# Fitting a Helical Minibinder to a Mixed Surface on an Archaeal Toprim-Domain Protein

The target is a Toprim domain-containing protein from Archaea; Toprim domains are best known from topoisomerases and primases. The site is a chemical patchwork, in which small and greasy side chains lie among acids and bases. A binder must fill the nonpolar parts without burying charge unpaired, and must match each charged group with a suitable partner.

Target sequence: MKRRAPLMTTWRLIEGMRAPRVPLHPRHEEAREVLAALQEDQTATSRPILVEGPRDVAALKALGLLGPFEVLNRGWDVSRRIAHLVETYGPRGSDGGPALHLLMDWDRTGGRLQTTFRRRLEAFDVKVDEEVRRVLMRCLKPETRTVEGMSGLIDILGVEGR

Starting binder, 74 residues: NEQENKELLKDIDYFFKLLIEDKDKHSSEYKIELAKRTFKRGKKLLDEEYAKILEKIFKIYYEKFKEQKKEANQ

Predicted starting complex, target first:
């Protein structure tokens, strides 16, 4: 092992450039695919992604997602947060599908938030998508338990275009 | 059960309040549709004593929605 890592070192020196995509472990490829599908979905429907905080939005943007994004309001109680979501996004998206993507972290606190919001939104007959989170959790649990933590995986997960 | 019923009633009451206060986000027709949908679902999920309370709450807010619609058409 006498040579420097050639292209990855050069890429790190070129600020703002993304590394070319390379074949990955199947779980990382699956995670990349769901993020690409999510970008396409938002382009078609403007279906929002609900996350815990602004750092999660920053991570998703760094991965190439364009939004819309919805962040939990820290100053509101849960009932007010639910009422806001129901009024803003309605029971269904423009295509008759889910009103929003529910994407809390997949640590213990995030799991509790996910369950709470799913249950209380369903009581208003609001359909939510949980498939994106389910895939990301399954595929990325060894690397991160948070949406924000995906910012450390941009080279692997980044979505090109848009 | 009793705690879930109280929680849902509070959620619905807050939602109706927010709809009344929102003057520009949605049409009067859409607000009425959303309120009716929420009312029907709430009645299915709530025990009878709480569903009776919801009926009283809905009647009050429904009249307010109708007044907003009437004013918007004038």
């Amino acid at each position: 092992m006498k040579r420097r890592a050639p292209l990855m070192t050069t890429w790190r020196l070129i600020e703002g450039m993304r590394a070319p995509r390379v074949p990955l472990h199947p779980r990382h490829e699956e995670a990349r695919e769901v993020l690409a599908a999510l970008q396409e979905d938002q382009t078609a429907t403007s279906r929002p992604i609900l996350v815990e905080g602004p750092r999660d939005v920053a991570a998703l943007k760094a991965l190439g997602l364009l939004g819309p994004f919805e962040v939990l309001n820290r100053g509101w109680d849960v009932s007010r947060r639910i009422a806001h979501l129901v009024e803003t996004y309605g029971p269904r998206g423009s295509d008759g599908g889910p009103a929003l993507h529910l994407l809390m972290d997949w640590d213990r606190t995030g799991g509790r938030l996910q369950t709470t919001f799913r249950r209380r939104l369903e009581a208003f007959d609001v359909k939510v998508d949980e498939e994106v989170r389910r895939v990301l959790m399954r595929c990325l649990k060894p690397e991160t338990r948070t949406v924000e933590g995906m910012s450390g995986l941009i080279d692997i997960l980044g979505v090109e275009g848009r | 059960n009793e705690q879930e019923n109280k929680e849902l009633l509070k959620d619905i009451d807050y939602f109706f309040k927010l709809l009344i206060e929102d003057k520009d986000k949605h049409s009067s027709e859409y607000k009425i549709e959303l309120a009716k949908r929420t009312f029907k679902r709430g009645k299915k999920l709530l025990d009878e004593e709480y569903a009776k309370i919801l009926e009283k709450i809905f009647k009050i807010y429904y009249e307010k929605f109708k007044e907003q619609k009437k004013e918007a058409n004038q």

On the target, Ala83, Val86 and Phe124 offer nonpolar contact, Arg119 and Arg120 carry positive charge, and Glu87, Glu122 and Asp125 carry negative charge. The binder meets them with helix 1, a loop and helix 2. No binding was measured: the structures and the outcomes alike are computed. Each trial is compared with the reference, the best design so far, which at first is the starting binder.

## Trial 1: Asp22Phe + Arg41Asn

The double variant Asp22Phe + Arg41Asn was placed on the starting binder; predicted affinity was greatly decreased relative to the reference. Asp22, in the loop, had packed against target Glu87 despite their like charges. Arg41, in helix 2, had formed a salt bridge with target Asp125 and a side-chain hydrogen bond to the backbone of Glu122. Neither new side chain settled into a reliable modelled position. Loss of the positive charge at 41 may have contributed, but the pair cannot be separated. The reference stayed unchanged.

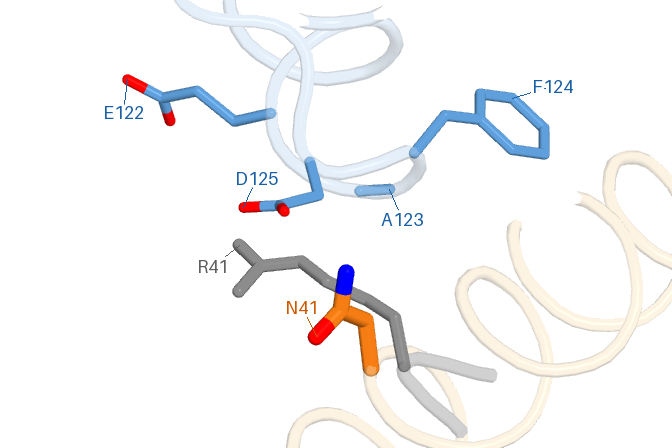
Arg41Asn near target residues Glu122, Ala123, Phe124 and Asp125, with the old side chain in gray, the new one in orange and the target in blue. Dashes in these pictures mark polar contacts in a single prediction; some don't hold up in repeat predictions, and the text doesn't count them.

## Trial 2: Phe15Leu

It seems that Phe15Leu, when placed in the reference, was strongly favorable to predicted binding. Residue 15 lies in helix 1, where Phe had packed against target Ala83, Val86, Glu87 and Phe124. Leu kept all of these contacts except Ala83, while Leu18 gained His84 and Leu8 gained Phe124. A plausible reason is that the smaller nonpolar side chain fitted this surface with less crowding. Phe15Leu was carried forward in the new reference.

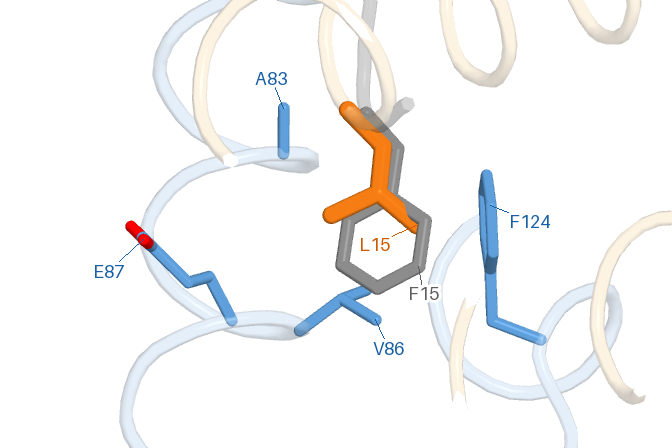
Phe15Leu beside target residues Ala83, Val86, Glu87 and Phe124.

## Trial 3: Arg37Glu

Carrying Arg37Glu, the binder was probably far weaker than the reference, according to the prediction. Arg37, in helix 2, had packed against target Pro91 in the reference. Its Glu replacement had no dependable modelled position, so no new contact can be described. Reversing the charge may have been unfavorable near the target's acidic Asp125, with which Arg37 had paired in the starting design. The mutation was dropped.

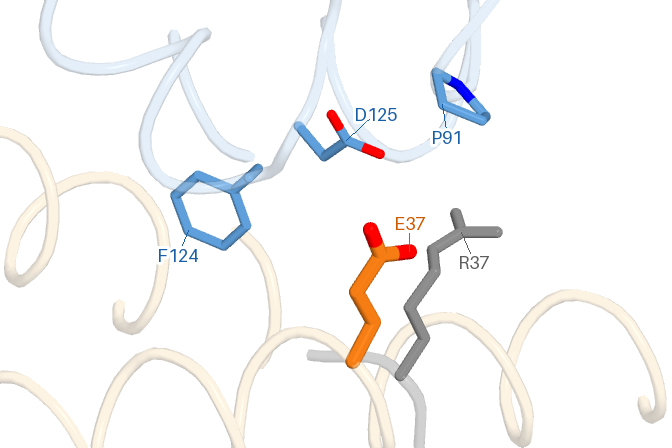
Arg37Glu, laid onto the earlier design's pose, near target residues Pro91, Phe124 and Asp125.

## Trial 4: Leu15Val + Leu18Ile

Seemingly, the predicted affinity of the Leu15Val + Leu18Ile variant, compared with that of the reference, was far lower. Both residues lie in helix 1. Val15 kept target Phe124 and touched Ala83, but lost the contacts Leu15 had made with Val86 and Glu87. Ile18 made only weak contact with Ala83 and Glu87, where Leu18 had packed against Ala83 and His84. The branched side chains may have reached the surface less well, though the two effects cannot be divided here. The reference kept both leucines.

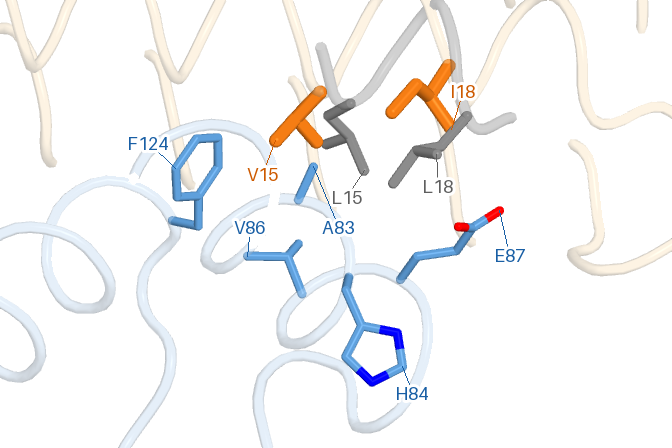
Leu15Val + Leu18Ile near target residues Ala83, His84, Val86, Glu87 and Phe124.

## Trial 5: Lys25Arg

When Lys25Arg was put into the binder, predicted affinity for the target rose. Lys25, in the loop, had formed a salt bridge with target Glu87 and a hydrogen bond to Thr88. Arg25 preserved the positive charge and the salt bridge but gave up the Thr88 bond, while neighboring His26 gained a hydrogen bond to Glu87. One bond was exchanged for another, so the contacts do not clearly explain the gain. Arg25 entered the reference.

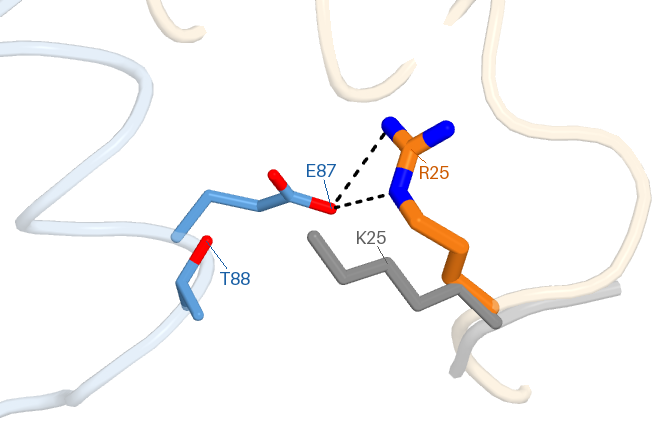
Lys25Arg beside target residues Glu87 and Thr88.

## Trial 6: Leu18Met

Under the Leu18Met variant, interaction with the target was predicted to be essentially unaffected. Leu18, in helix 1, packed against target Ala83 and His84. Met18 kept both and added Glu87, while Leu15 gained Ala83. Both side chains are nonpolar and of similar size, which may be why the exchange was tolerated. The extra contacts brought no clear benefit, and Leu18 was retained.

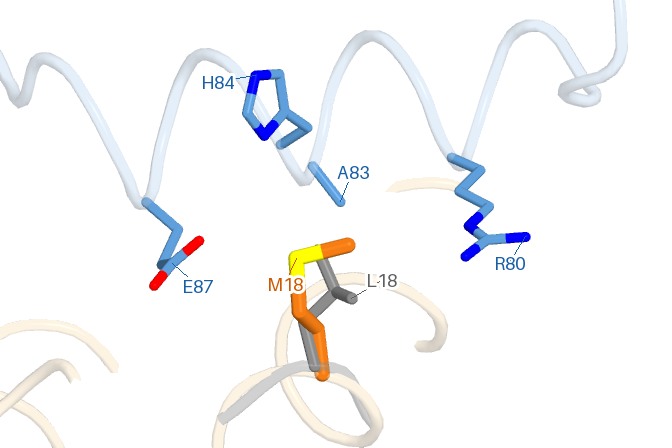
Leu18Met near target residues Arg80, Ala83, His84 and Glu87.

## Trial 7: Ile12Val

With Ile12Val on the binder, predicted affinity was closely matched to that of the reference. Ile12, in helix 1, packed against target Phe124, and Val12 did the same. The mutation removes only a little nonpolar bulk, so the preserved contact plausibly accounts for the small effect. The reference kept Ile12.

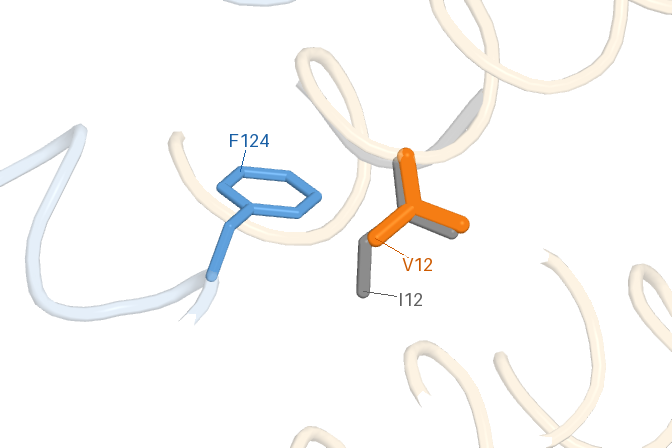
Ile12Val beside target residue Phe124.

## Trial 8: Glu7Met + Leu45Val

It seems that Glu7Met + Leu45Val, when placed in the reference, was unfavorable to predicted binding. In helix 1, Glu7 had formed salt bridges with target Arg119 and Arg120; Met7 could only pack against Arg120. In helix 2, Leu45 had packed against Ala123, a contact that Val45 nearly lost. Glu4 picked up a salt bridge with Arg119, evidently without full compensation. Losing negative charge opposite two arginines is a likely cost, but the share due to Val45 is unknown. Neither mutation was kept.

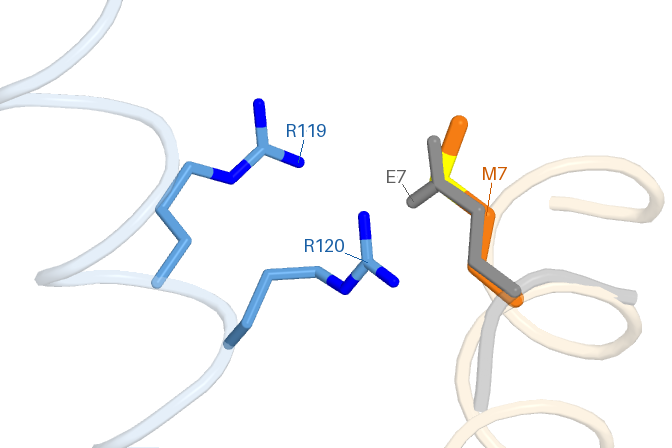
Glu7Met, from the double variant, near target residues Arg119 and Arg120.

## Trial 9: Lys23Pro

Carrying Lys23Pro, the binder was probably much weaker than the reference, as modelled. Residue 23 is in the loop, and neither Lys nor Pro made a steady contact with the target. The contacts therefore do not explain the loss. Proline restricts the backbone, so the mutation may have disturbed the loop itself. Lys23 remained in the reference.

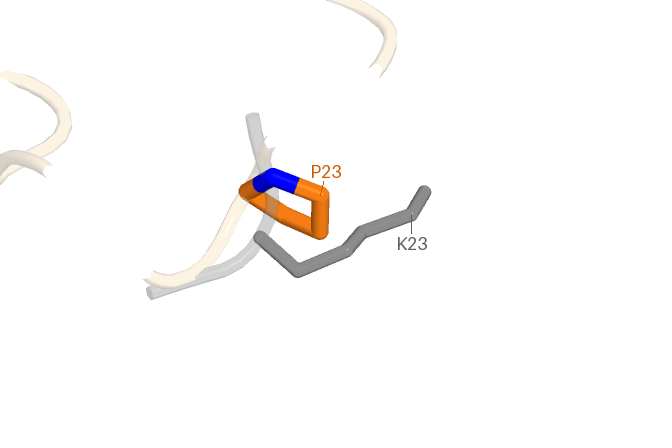
Lys23Pro in the binder loop, with no target residue close enough to be drawn.

## Trial 10: Arg25Phe

Seemingly, the Arg25Phe variant's predicted affinity, compared with that of the reference, was higher. Arg25, in the loop, had held a salt bridge with target Glu87. Phe25 gave that up and packed against Thr88 instead. Asp22 gained packing against Glu87, while His26 lost its hydrogen bond there. Nonpolar contact at this spot may be worth more than the charge pair it replaced. Phe25 was carried forward.

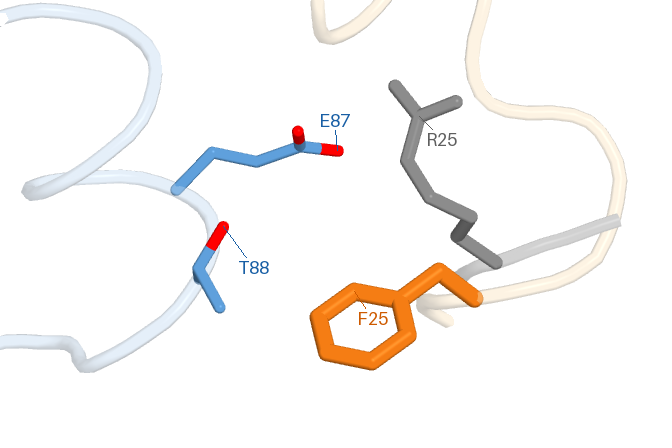
Arg25Phe beside target residues Glu87 and Thr88.

## Trial 11: Leu18Tyr

When Leu18Tyr was put into the binder, predicted affinity for the target fell sharply. Leu18 had packed against target Ala83 and His84 from helix 1. Tyr18 kept those contacts, touched Glu87 and formed a hydrogen bond to His84. Elsewhere, however, Lys10 lost Ser79, Asp11 lost Ile82 and Leu15 lost Glu87. The larger aromatic side chain may have pushed neighboring contacts out of place. Leu18 stayed.

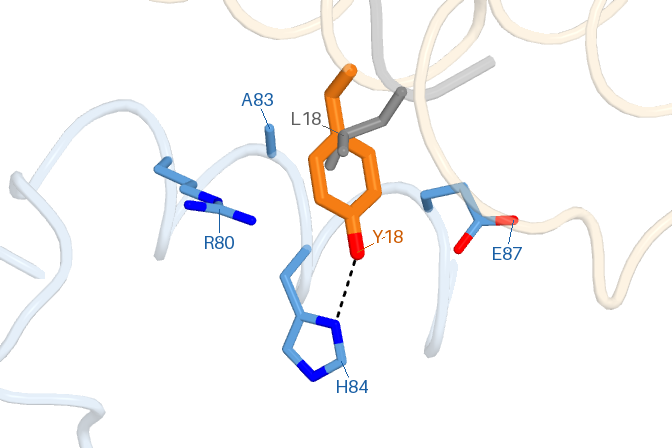
Leu18Tyr near target residues Arg80, Ala83, His84 and Glu87.

## Trial 12: Leu18Lys

Under the Leu18Lys variant, interaction with the target was predicted to be strongly disfavored. Lys18 still packed against target Ala83 and His84, and it added both packing and a salt bridge with Glu87. Asp11 lost Ile82 and Leu15 lost Glu87. The new charge pair did not rescue the design, perhaps because a charged side chain pays a penalty for leaving water at a largely nonpolar position. The reference again kept Leu18.

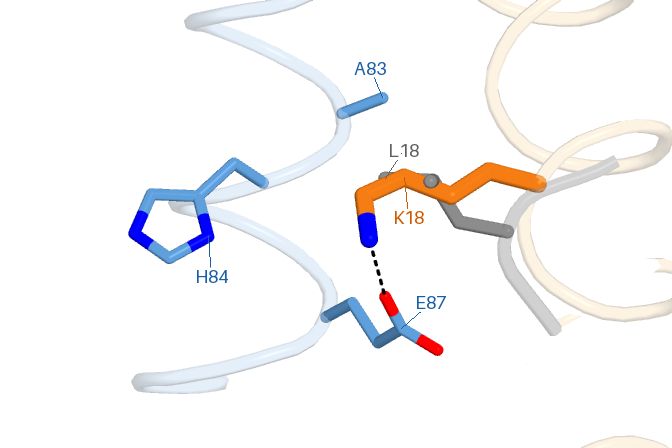
Leu18Lys near target residues Ala83, His84 and Glu87.

## Trial 13: Glu7Asp + Asp11Met

With Glu7Asp + Asp11Met on the binder, predicted affinity was decreased relative to the reference. Both positions are in helix 1. Glu7 had paired with target Arg119 and Arg120; Asp7 kept only the Arg120 salt bridge, and its backbone formed a hydrogen bond to Ser79. Asp11 had hydrogen-bonded to Ser79 and paired with Arg120. Met11 lost both polar contacts but packed against Ser79, Ile82, Ala83 and Phe124. Removing the charge at 11 may have cost more than the added packing returned, though the pair leaves this unproven. Both mutations were set aside.

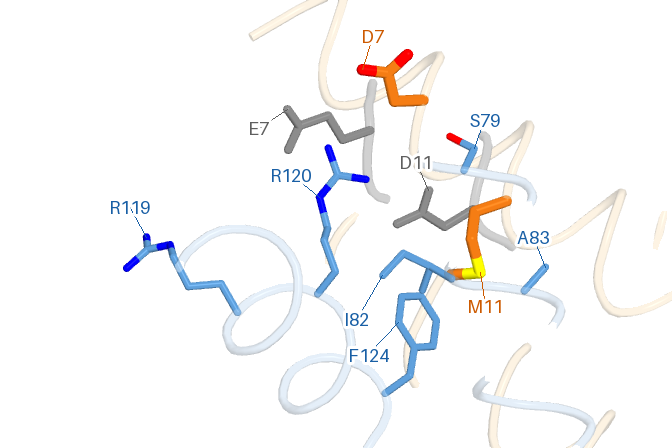
Glu7Asp + Asp11Met near target residues Ser79, Ile82, Ala83, Arg119, Arg120 and Phe124.

## Trial 14: Glu7Asp + Tyr14Ala

It seems that Glu7Asp + Tyr14Ala, when placed in the reference, was favorable to predicted binding. Asp7 held its salt bridge with target Arg120 but lost the one Glu7 had made with Arg119. Tyr14, also in helix 1, had packed against Ser79 and Arg80; Ala14 touched only Ser79. Meanwhile Leu15 gained Ala83, and both Leu18 and Phe25 gained Glu87. Trimming bulk may have let the helix sit closer, but the gain belongs to the pair. Both mutations joined the reference.

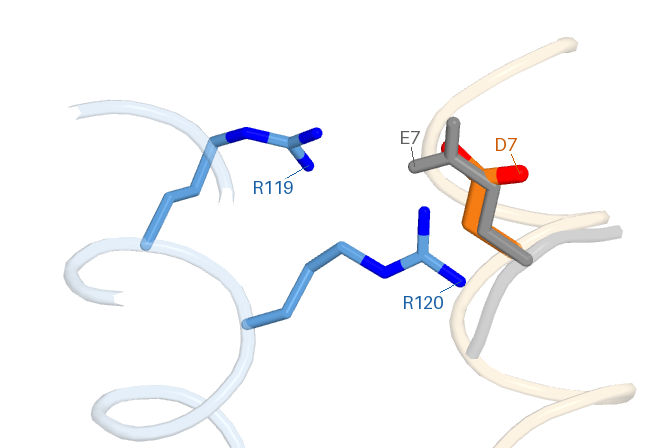
Glu7Asp, from the double variant, near target residues Arg119 and Arg120.

## Trial 15: Leu15Val

Carrying Leu15Val, this time alone, the binder was probably weaker than the reference, by the model's estimate. Leu15 had packed against target Ala83, Val86, Glu87 and Phe124, and Val15 lost only Glu87 among them. Phe25 also lost Thr88, and Arg41 lost its packing against Ala123 and Phe124. The shorter side chain may have filled the site less completely. Leu15 was retained.

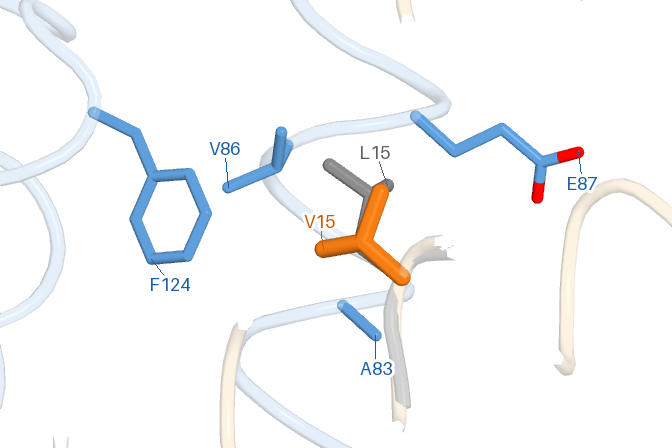
Leu15Val near target residues Ala83, Val86, Glu87 and Phe124.

## Trial 16: Thr38Phe

Seemingly, the Thr38Phe variant's predicted affinity, compared with that of the reference, was far lower. Thr38, in helix 2, packed against target Phe124. Phe38 kept that contact and added Val86, yet Leu18 lost His84, and Leu19 and Asp22 both lost Glu87. The added bulk may have displaced helix 1 and the loop from better positions. Thr38 stayed in the reference.

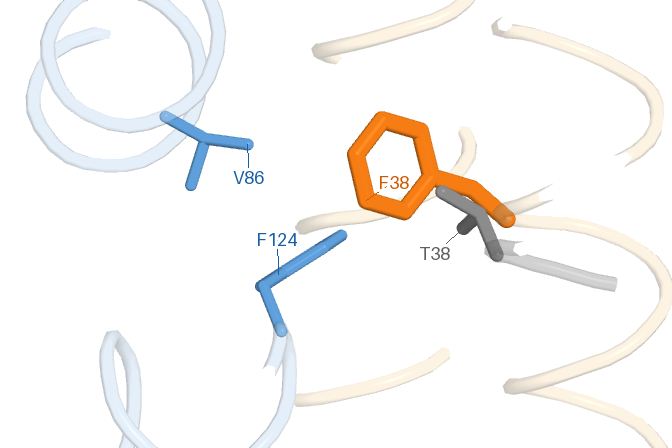
Thr38Phe beside target residues Val86 and Phe124.

## Trial 17: Arg41Trp

When Arg41Trp was put into the binder, predicted affinity for the target fell steeply. Arg41, in helix 2, had formed side-chain hydrogen bonds to the backbone of target Glu122 and Ala123 while packing against Ala123, Phe124 and Asp125. Trp41 kept the bond to Ala123 and the packing against Phe124 and Asp125. It lost the positive charge, which probably suited this acidic neighborhood. Arg41 was kept.

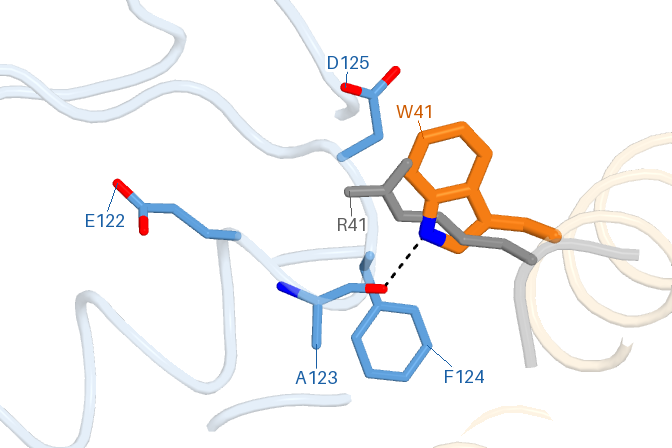
Arg41Trp near target residues Glu122, Ala123, Phe124 and Asp125.

## Trial 18: Arg41Phe

Under the Arg41Phe variant, interaction with the target was predicted to be heavily disfavored. Phe41 still packed against target Phe124 and Asp125 but lost both hydrogen bonds to the backbone of Glu122 and Ala123. Leu18 also lost His84. Phe offers neither positive charge nor a hydrogen-bonding side chain, a likely handicap here. The reference retained Arg41.

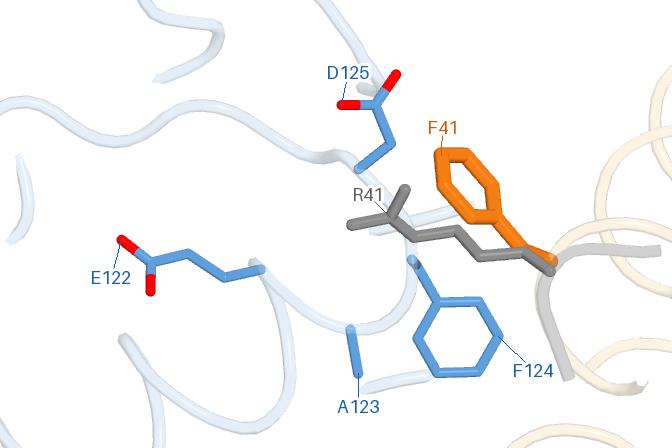
Arg41Phe near target residues Glu122, Ala123, Phe124 and Asp125.

## Trial 19: Arg37Lys

With Arg37Lys on the binder, predicted affinity was about matched to that of the reference. Neither Arg37 nor Lys37, in helix 2, made a steady contact with the target, although His26 gained packing against Glu87. Both side chains are positively charged, which may explain why little changed. The reference kept Arg37.

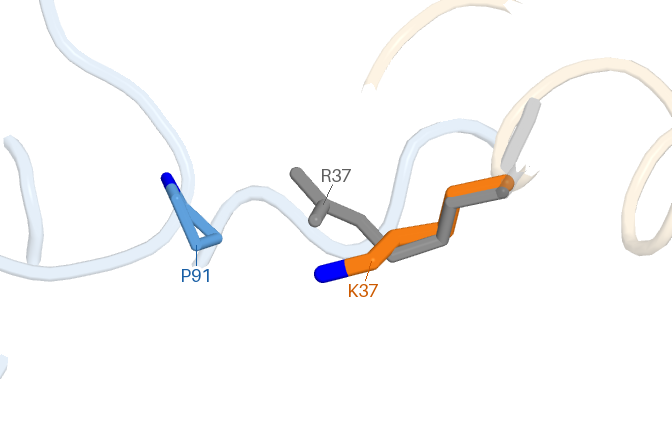
Arg37Lys near target residue Pro91.

## The Final Design

The best design overall was the one from Trial 14, carrying Glu7Asp + Tyr14Ala + Phe15Leu + Lys25Phe relative to the start. Its predicted affinity was far higher than the starting binder's, and its interface was modelled with confidence.

Final binder: NEQENKDLLKDIDALFKLLIEDKDFHSSEYKIELAKRTFKRGKKLLDEEYAKILEKIFKIYYEKFKEQKKEANQ

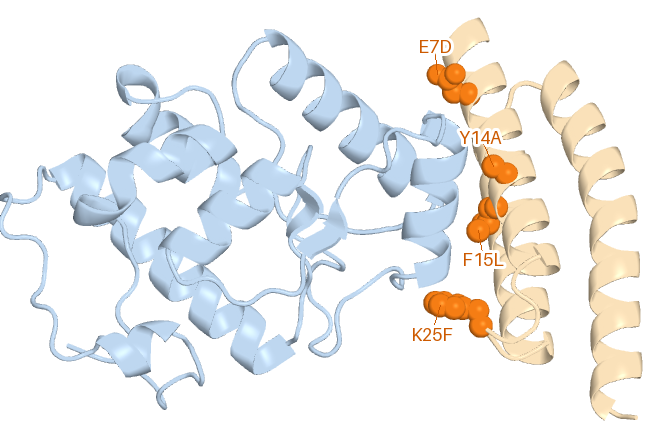
The whole final complex, with the target in pale blue, the binder in pale orange and the side chains that differ from the start as orange spheres.

## What This Target Wants from a Binder

The predictions favor a nonpolar core on helix 1. Position 15 wants Leu: Phe was much worse and Val alone was worse. Position 18 wants a nonpolar side chain of moderate size; Leu and Met were equivalent, whereas Tyr and Lys did badly despite gaining contacts. At position 12, Ile and Val served equally well against target Phe124.

Charge matters around that core. Arg41 is the clearest case, since Trp and Phe were each far worse. Position 37 tolerated Arg or Lys but not Glu. At position 7, an acid facing target Arg120 looks sensible, and Asp11 appears worth keeping, but these mutations were tested only in pairs. So was Ala14, whose benefit cannot be separated from that of Asp7.

In the loop, position 25 improved from Lys to Arg and again to Phe, which favors nonpolar contact with Thr88 over a salt bridge with Glu87. Pro should be avoided at 23, and extra bulk at 38.

The broader lesson is that counting contacts is not enough. Several variants gained a bond or a packing partner and were still predicted to bind less well, so a new side chain should be judged by what it does to its neighbors as well as by what it touches.